# Binder mutations against a Chitinophaga hydrolase

Target, a hydrolase from Chitinophaga: MIIAIDFDGTCTYHRFPMIGEEIPHCIHVLQRLQQQGVKLVLNTMRSGKYLRDAVKWLNGRGITLYGENRNPLQRRWTGSPKVQADYYIDDAALGCPVEEDIFGRVSVNWYKMETLLEARQILPARARVKEKAWPLQPAK

Starting minibinder: SELEKALRERKRRLEYMRKNIDKYDAVELLQAVQAGLTQAVFLIKDGYFRAAYKLFKAADRLFRKALREKVGKEEAKKFEKRMIRALRRRLQ

The predicted pose of the binder on its target:
């Protein structure tokens, strides 16, 4: 399975050409996808140095990309310029679970995205954690 | 666990940024606040109430300091209203 992901507004809050803060839960969900054998393709308007910066940012967080603005094997069977993937995660996609960031731009809600991926059986369902399963409940 | 580590790292980042606020511009500070508040809301929904409260306090302290020191009065009101609206929507 191949999933194409955008970068700005999807992995990080919008701050192009700089890299914004990680949108919460993003890297965790991407790591879960990789653990299931999902191949991730970065599908971004970034190019040149700005693309390399985004790739480094993801690689530094344990995300291995199958392709960068391309599906490596696509040219064997089609000449289409569209990046071929089974699913596309992009804050600009209609139907993508998003929230408004503090500057009024959209960003992906990765907690809702995780639930959607679980409902599609792309990720195994997670158990709800109880309060007393709290990481060693702080007594103070 | 990965959840405990993520919480500790987020809280540490918020506290470090508050103590070193002059190293950061308004965008960096407000995005970090937003990330912290977003995570706190989902901790509540997953039943981690005490951790959510502690993370919320760390994010709120940075938010108030950033609004006071890095943004004009009119923009501070705008950001405050947006944050409250976002929290209400997420907690429904």
């Amino acid at each position: 399975m191949i999933i194409a992901i955008d970068f700005d507004g999807t992995c990080t809050y919008h701050r192009f050409p700089m890299i914004g803060e990680e949108i919460p839960h993003c890297i965790h969900v991407l790591q879960r996808l990789q653990q299931q054998g999902v191949k991730l393709v970065l599908n971004t308007m970034r190019s040149g140095k700005y693309l390399r910066d985004a790739v480094k940012w993801l690689n530094g967080r344990g995300i291995t990309l199958y392709g960068e603005n391309r599906n490596p094997l696509q040219r064997r069977w089609t000449g289409s310029p569209k990046v071929q993937a089974d699913y596309y995660i992009d804050d600009a996609a209609l139907g993508c679970p998003v929230e408004e960031d503090i500057f009024g731009r959209v960003s992906v809600n990765w907690y809702k995205m995780e639930t959607l991926l679980e409902a599609r059986q792309i990720l195994p369902a997670r158990a709800r954690v109880k309060e007393k399963a709290w990481p060693l409940q702080p007594a103070k | 666990s990965e959840l405990e580590k993520a919480l500790r790292e987020r809280k540490r980042r918020l506290e470090y940024m508050r103590k070193n606020i002059d190293k950061y511009d308004a965008v960096e500070l407000l995005q970090a606040v937003q990330a912290g508040l977003t995570q706190a809301v989902f901790l509540i929904k997953d039943g981690y109430f005490r951790a959510a409260y502690k993370l919320f306090k760390a994010a709120d302290r940075l938010f108030r300091k950033a609004l006071r020191e890095k943004v004009g009065k009119e923009e501070a009101k705008k950001f405050e209203k947006r944050m409250i609206r976002a929290l209400r929507r997420r907690l429904q």

All structures here are modelled, and their effects on binding are computed rather than measured.

## Candidate 1: F63→S

What happens when binder F63, in helix 3, becomes serine?

Prediction: The modelled interaction gets weaker. F63 grazes target I102, whereas serine makes no steady contact, and binder V27 loses its packing against target F103. The ring may support this hydrophobic patch. The starting design remains the parent sequence, on which the next candidate is built.

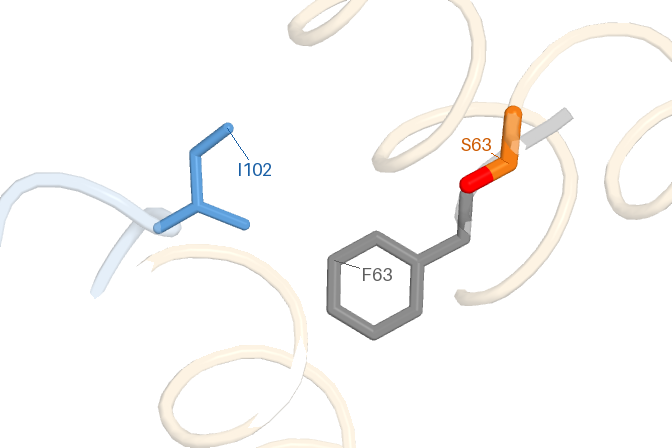
F63→S near target I102, with the old side chain gray, the new one orange and the target residue blue. Only one of the repeated predictions is pictured each time, with dashes for its possible hydrogen bonds; a bond that most other predictions lack is treated as absent in the text.

## Candidate 2: E2→D, T38→I, F42→R

How does E2→D in helix 1 combine with T38→I and F42→R in helix 2?

Prediction: Modelled strength stays about level, so the parent is kept. Binder position 2 remains peripheral, and I38 meets target P24 as threonine does. R42 retains packing on target Y111, loses it on N109 and approaches the like-charged R126.

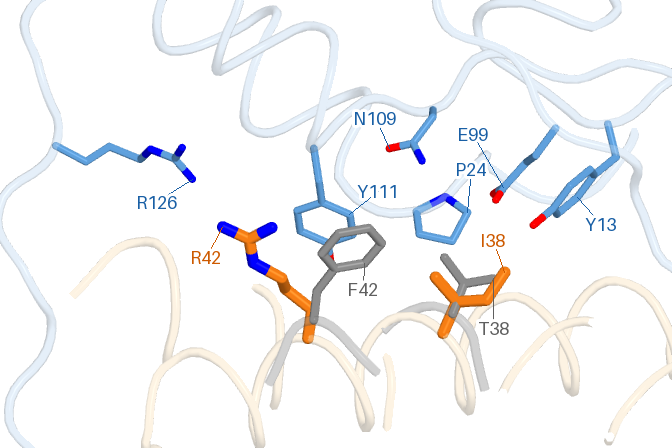
T38→I and F42→R with target P24, N109, Y111 and R126.

## Candidate 3: A35→M

What does a longer side chain, A35→M, do in helix 2?

Prediction: It weakens the modelled interaction. Both residues rest on target P24, but target E21 loses its salt bridge with binder R10 and its packing with R13, while gaining packing with Q31. Methionine may crowd this spot.

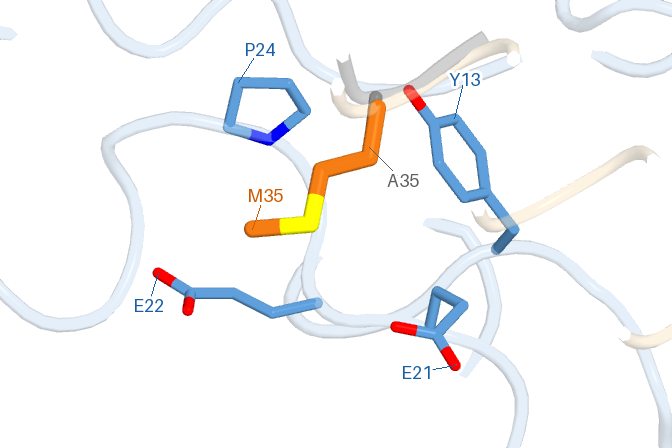
A35→M beside target E21 and P24.

## Candidate 4: T38→V, F79→Y, A86→I

What follows from T38→V in helix 2 with F79→Y and A86→I in helix 4?

Prediction: The modelled interaction gets stronger, and this becomes the parent sequence. V38 still covers target P24, and Y79 target I102 and F103. I86 reaches target E100 and D101, where alanine has no steady contact. Binder R82 adds packing and a salt bridge with target E100, and binder F63 settles against target I102. Isoleucine plausibly fills a gap, though no mutation is tested alone.

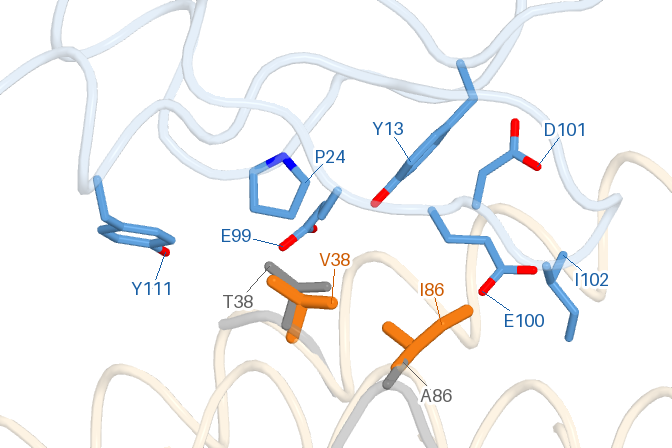
T38→V and A86→I with target P24, E100 and D101.

## Candidate 5: E28→M, I86→P

How do E28→M in helix 2 and I86→P in helix 4 fare?

Prediction: The interaction is weaker in the model. M28 lies against target R15 and E21 but cannot form glutamate's salt bridge to R15. P86 gives up target E100 and D101, and proline may also distort the helix. Either mutation could be responsible.

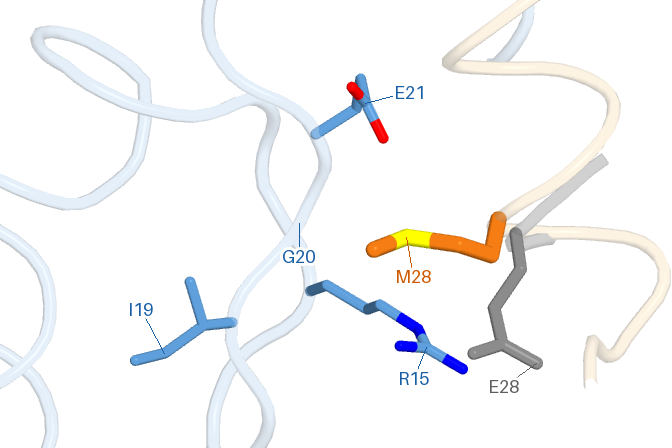
E28→M near target R15 and E21.

## Candidate 6: R13→N, R82→H, I86→V

What comes of R13→N in helix 1 plus R82→H and I86→V in helix 4?

Prediction: Together they weaken the modelled interaction. N13 loses the salt bridge to target E21, H82 loses the one to target E100, and V86 no longer reaches target D101. Shorter reach and lost positive charge probably suit these acidic loops poorly.

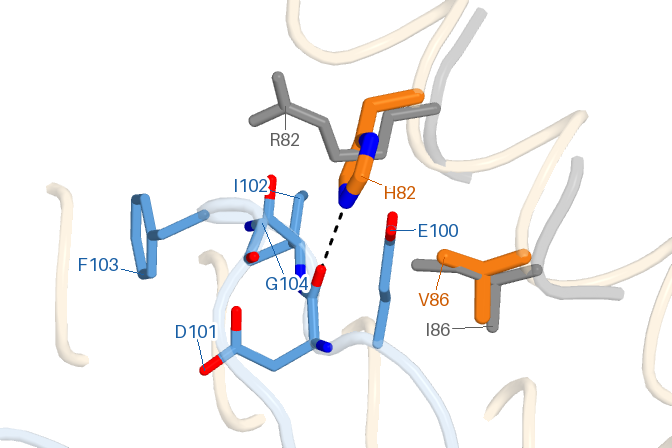
R82→H and I86→V with target E100, D101 and I102.

## Candidate 7: Q31→M, A32→R

What if neighbouring helix 2 positions take Q31→M and A32→R?

Prediction: The modelled interaction gets much weaker. M31 packs broadly but cannot replace glutamine's hydrogen bonds to the backbone of target H14 and E21. R32 forms a salt bridge with target E21, while binder R10 and R13 lose theirs. The new contacts apparently cannot compensate for the displaced polar network.

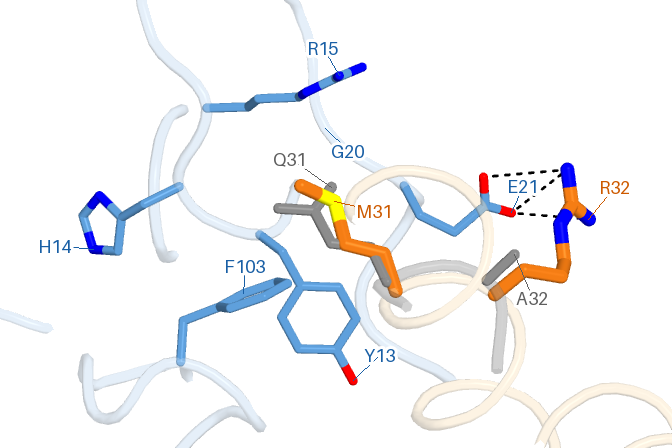
Q31→M and A32→R with target Y13, H14 and E21.

## Candidate 8: Q39→Y, Y48→F

What is the effect of Q39→Y in helix 2 and Y48→F in the following loop?

Prediction: Modelled strength hardly moves. Position 39 still only brushes target Y111, and the ring at 48 shifts from target W134 to E131. Some helix 1 contacts with target E21 lapse. Neither mutation is kept.

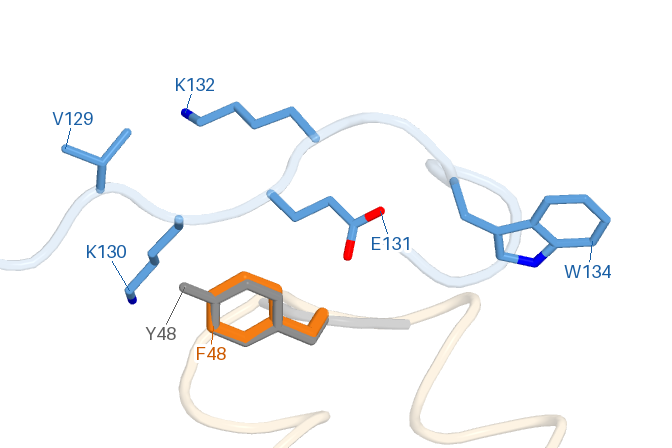
Y48→F near target E131 and W134.

## Candidate 9: Q31→S

How does a smaller polar residue, Q31→S, perform?

Prediction: A weaker modelled interaction results. Serine loses the packing on target Y13 and the hydrogen bonds to the target backbone at H14 and E21. Polarity alone seems insufficient without glutamine's length and amide group.

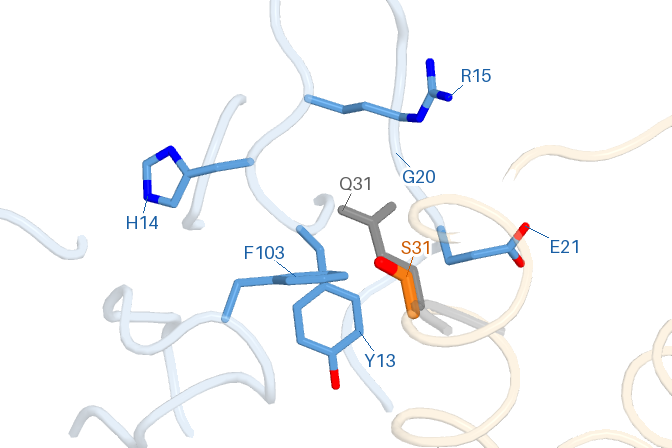
Q31→S beside target Y13, H14 and E21.

## Candidate 10: F49→Y

What does an added hydroxyl, F49→Y, do in helix 3?

Prediction: The modelled interaction is essentially unchanged. Either ring merely skims target Q137, and the parent stays.

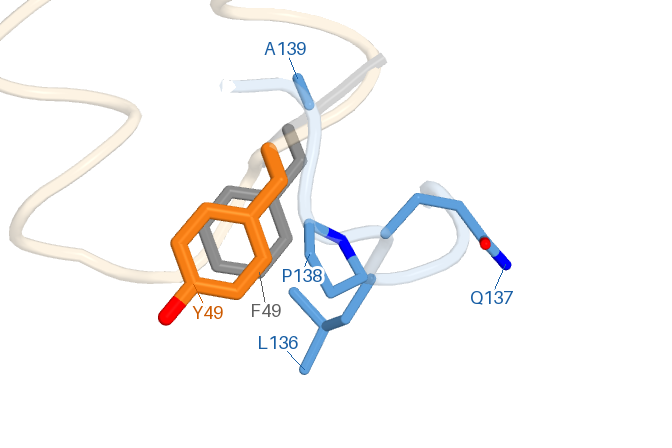
F49→Y near target Q137.

## Candidate 11: L7→A, Q39→S

What happens when L7→A and Q39→S shorten side chains in helices 1 and 2?

Prediction: The modelled interaction strengthens, and both mutations join the parent sequence. A7 gives up leucine's packing on target W134, while position 39 moves its light contact from target Y111 to P24. Binder F42 now lies against target P24 and H25, and binder K45 against target Y111, although some contacts with target E100 and I102 lapse. Smaller side chains may let the binder settle differently, but their separate contributions are unknown.

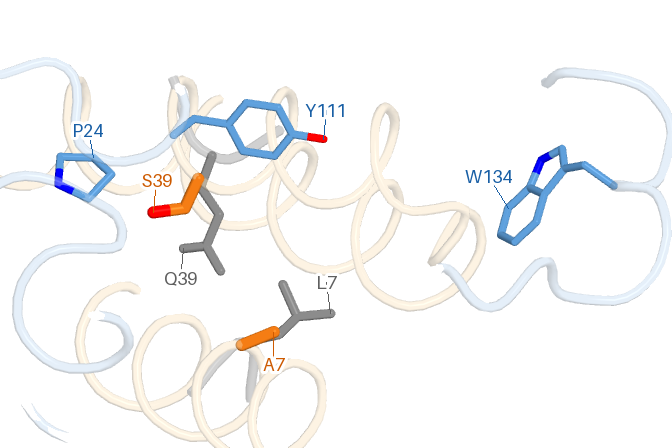
Q39→S and L7→A with target P24, Y111 and W134.

## Candidate 12: K57→L

How does removing a charge from helix 3, K57→L, play out?

Prediction: Modelled strength is much the same. Contacts shift elsewhere, but neither residue steadily engages the target. The parent keeps lysine.

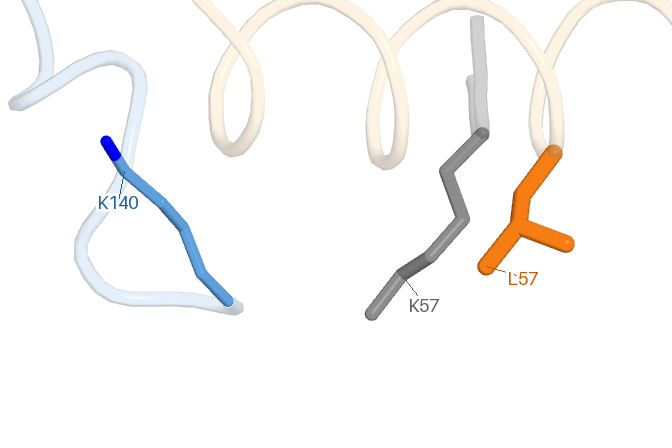
K57→L with target K140.

## Candidate 13: R90→L

What does R90→L do in helix 4?

Prediction: The modelled interaction gets stronger, and L90 enters the parent sequence. Both residues pack against target E99, and arginine's original salt bridge is already absent before this mutation. Binder Q34 regains its hydrogen bond to the target E100 backbone, while packing around target I102 is redistributed. Leucine may seat the helix better, though the local contact does not explain the gain.

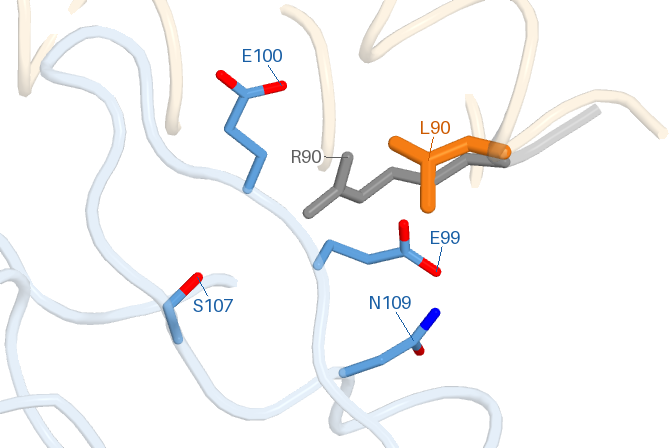
R90→L beside target E99.

## Candidate 14: R13→K

How does lysine compare with arginine in helix 1, with R13→K?

Prediction: The modelled interaction holds steady. Lysine preserves the salt bridge to target E21, and binder R10 also forms one, suggesting that either positive residue serves. The parent retains R13.

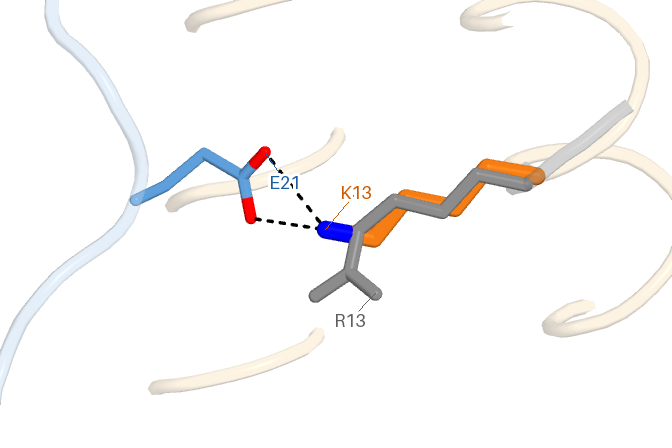
R13→K beside target E21.

## Candidate 15: R89→G

What if R89→G removes a side chain from helix 4?

Prediction: Little changes in modelled strength. Arginine only grazes target E99, so there is probably little contact to lose. The mutation is not carried forward.

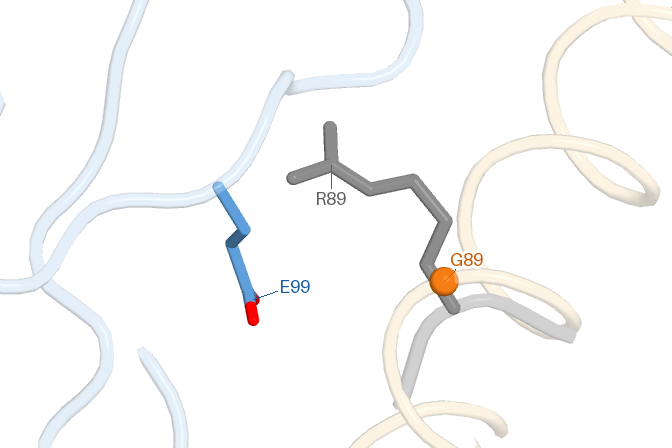
R89→G near target E99.

## Candidate 16: I44→L, A66→V, G72→S

What do I44→L in helix 2, A66→V in helix 3 and G72→S in a loop do together?

Prediction: They leave the modelled interaction about as strong. None of these positions has a lasting target contact before or after, and the parent stands.

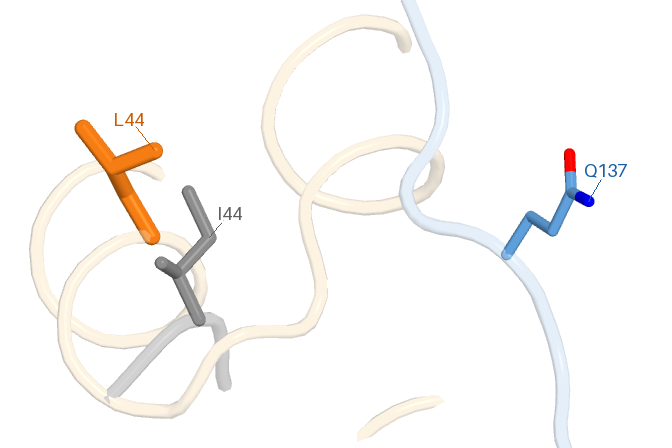
I44→L with target Q137.

## Candidate 17: F42→Y

How does helix 2 respond to F42→Y?

Prediction: Modelled strength is comparable. Tyrosine keeps target Y111 and hydrogen-bonds to N109, but loses packing on P24 and H25. The exchange appears to balance, and F42 stays.

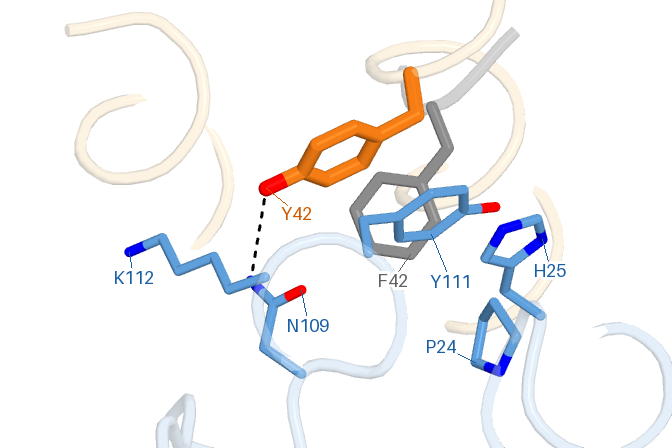
F42→Y among target P24, H25, N109 and Y111.

## Candidate 18: F63→N, R82→V, R85→Y

What results from F63→N in helix 3 with R82→V and R85→Y in helix 4?

Prediction: The modelled interaction weakens. N63 loses contact with target I102, while V82 still touches it but lacks arginine's hydrogen bond to its backbone. Neither V82 nor Y85 can form a salt bridge with target E100. Any of these losses could contribute.

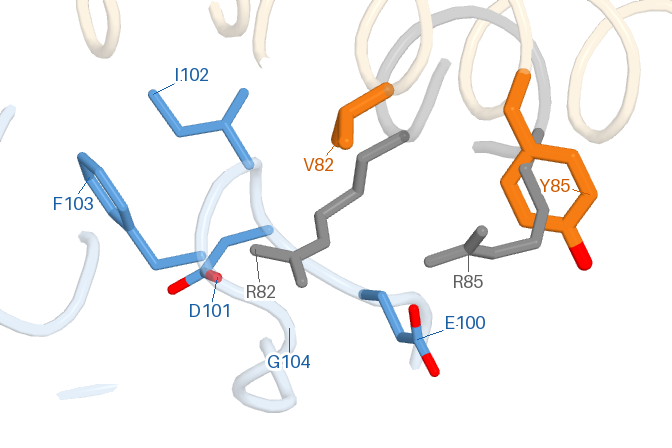
R82→V and R85→Y with target E100 and I102.

## Candidate 19: D25→E, V27→I

How do D25→E in a loop and V27→I in helix 2 compare with the parent?

Prediction: There is no clear change in the modelled interaction. E25 maintains the salt bridge to target R15, and I27 the packing on target R15 and F103. The parent is retained.

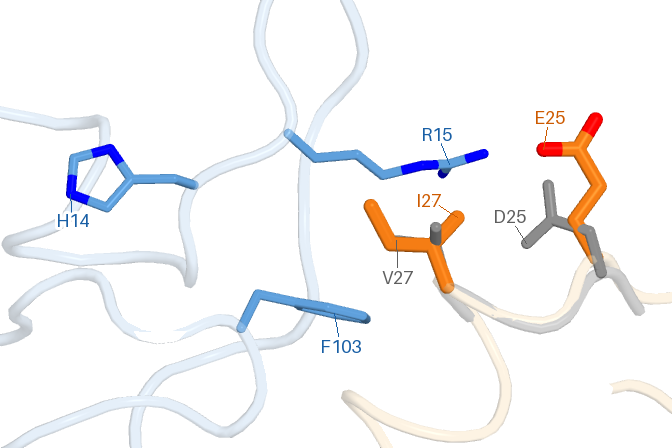
V27→I and D25→E with target R15 and F103.

## What the predictions favor

The best design is candidate 13, carrying L7→A, T38→V, Q39→S, F79→Y, A86→I and R90→L. Its modelled interaction is much stronger than that of the starting design.

Final sequence: SELEKAARERKRRLEYMRKNIDKYDAVELLQAVQAGLVSAVFLIKDGYFRAAYKLFKAADRLFRKALREKVGKEEAKKYEKRMIRILRRLLQ

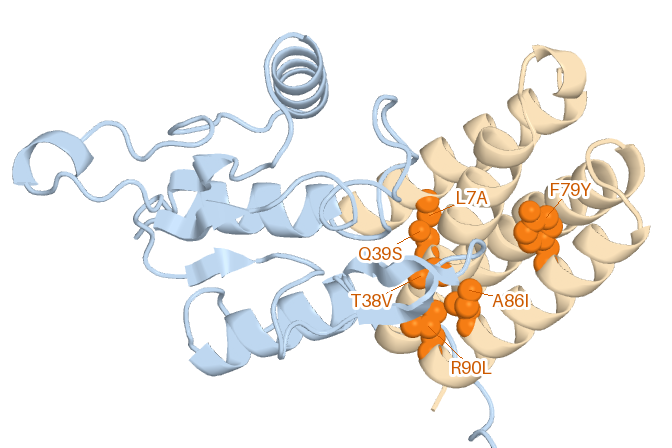
The final complex, with the target pale blue, the binder pale orange and side chains that differ from the start as orange spheres.

The predictions favor a helix 2 that hydrogen-bonds to the target backbone through glutamines at 31 and 34. Against target P24, they favor a small residue at binder position 35 and accept a branched one at 38. Binder V27, L30, F63 and Y79 supply a largely hydrophobic surface for target I102 and F103, while aliphatic side chains at binder 86 and 90 lie along target E99 to D101.

Complementary charges surround this core. Acidic residues at binder 25 and 28 face target R15, a positive residue at 13 faces target E21, and arginines at 82 and 85 face target E100. Much of this evidence comes from combined mutations, as does the preference for small residues at binder 7 and 39. Binder positions 42, 49, 57 and 89 tolerate the substitutions tried.

The models argue against replacing binder Q31, putting methionine at 35 or making 63 small and polar. Less certainly, they disfavor proline at 86 and giving up salt bridges to target R15 and E100.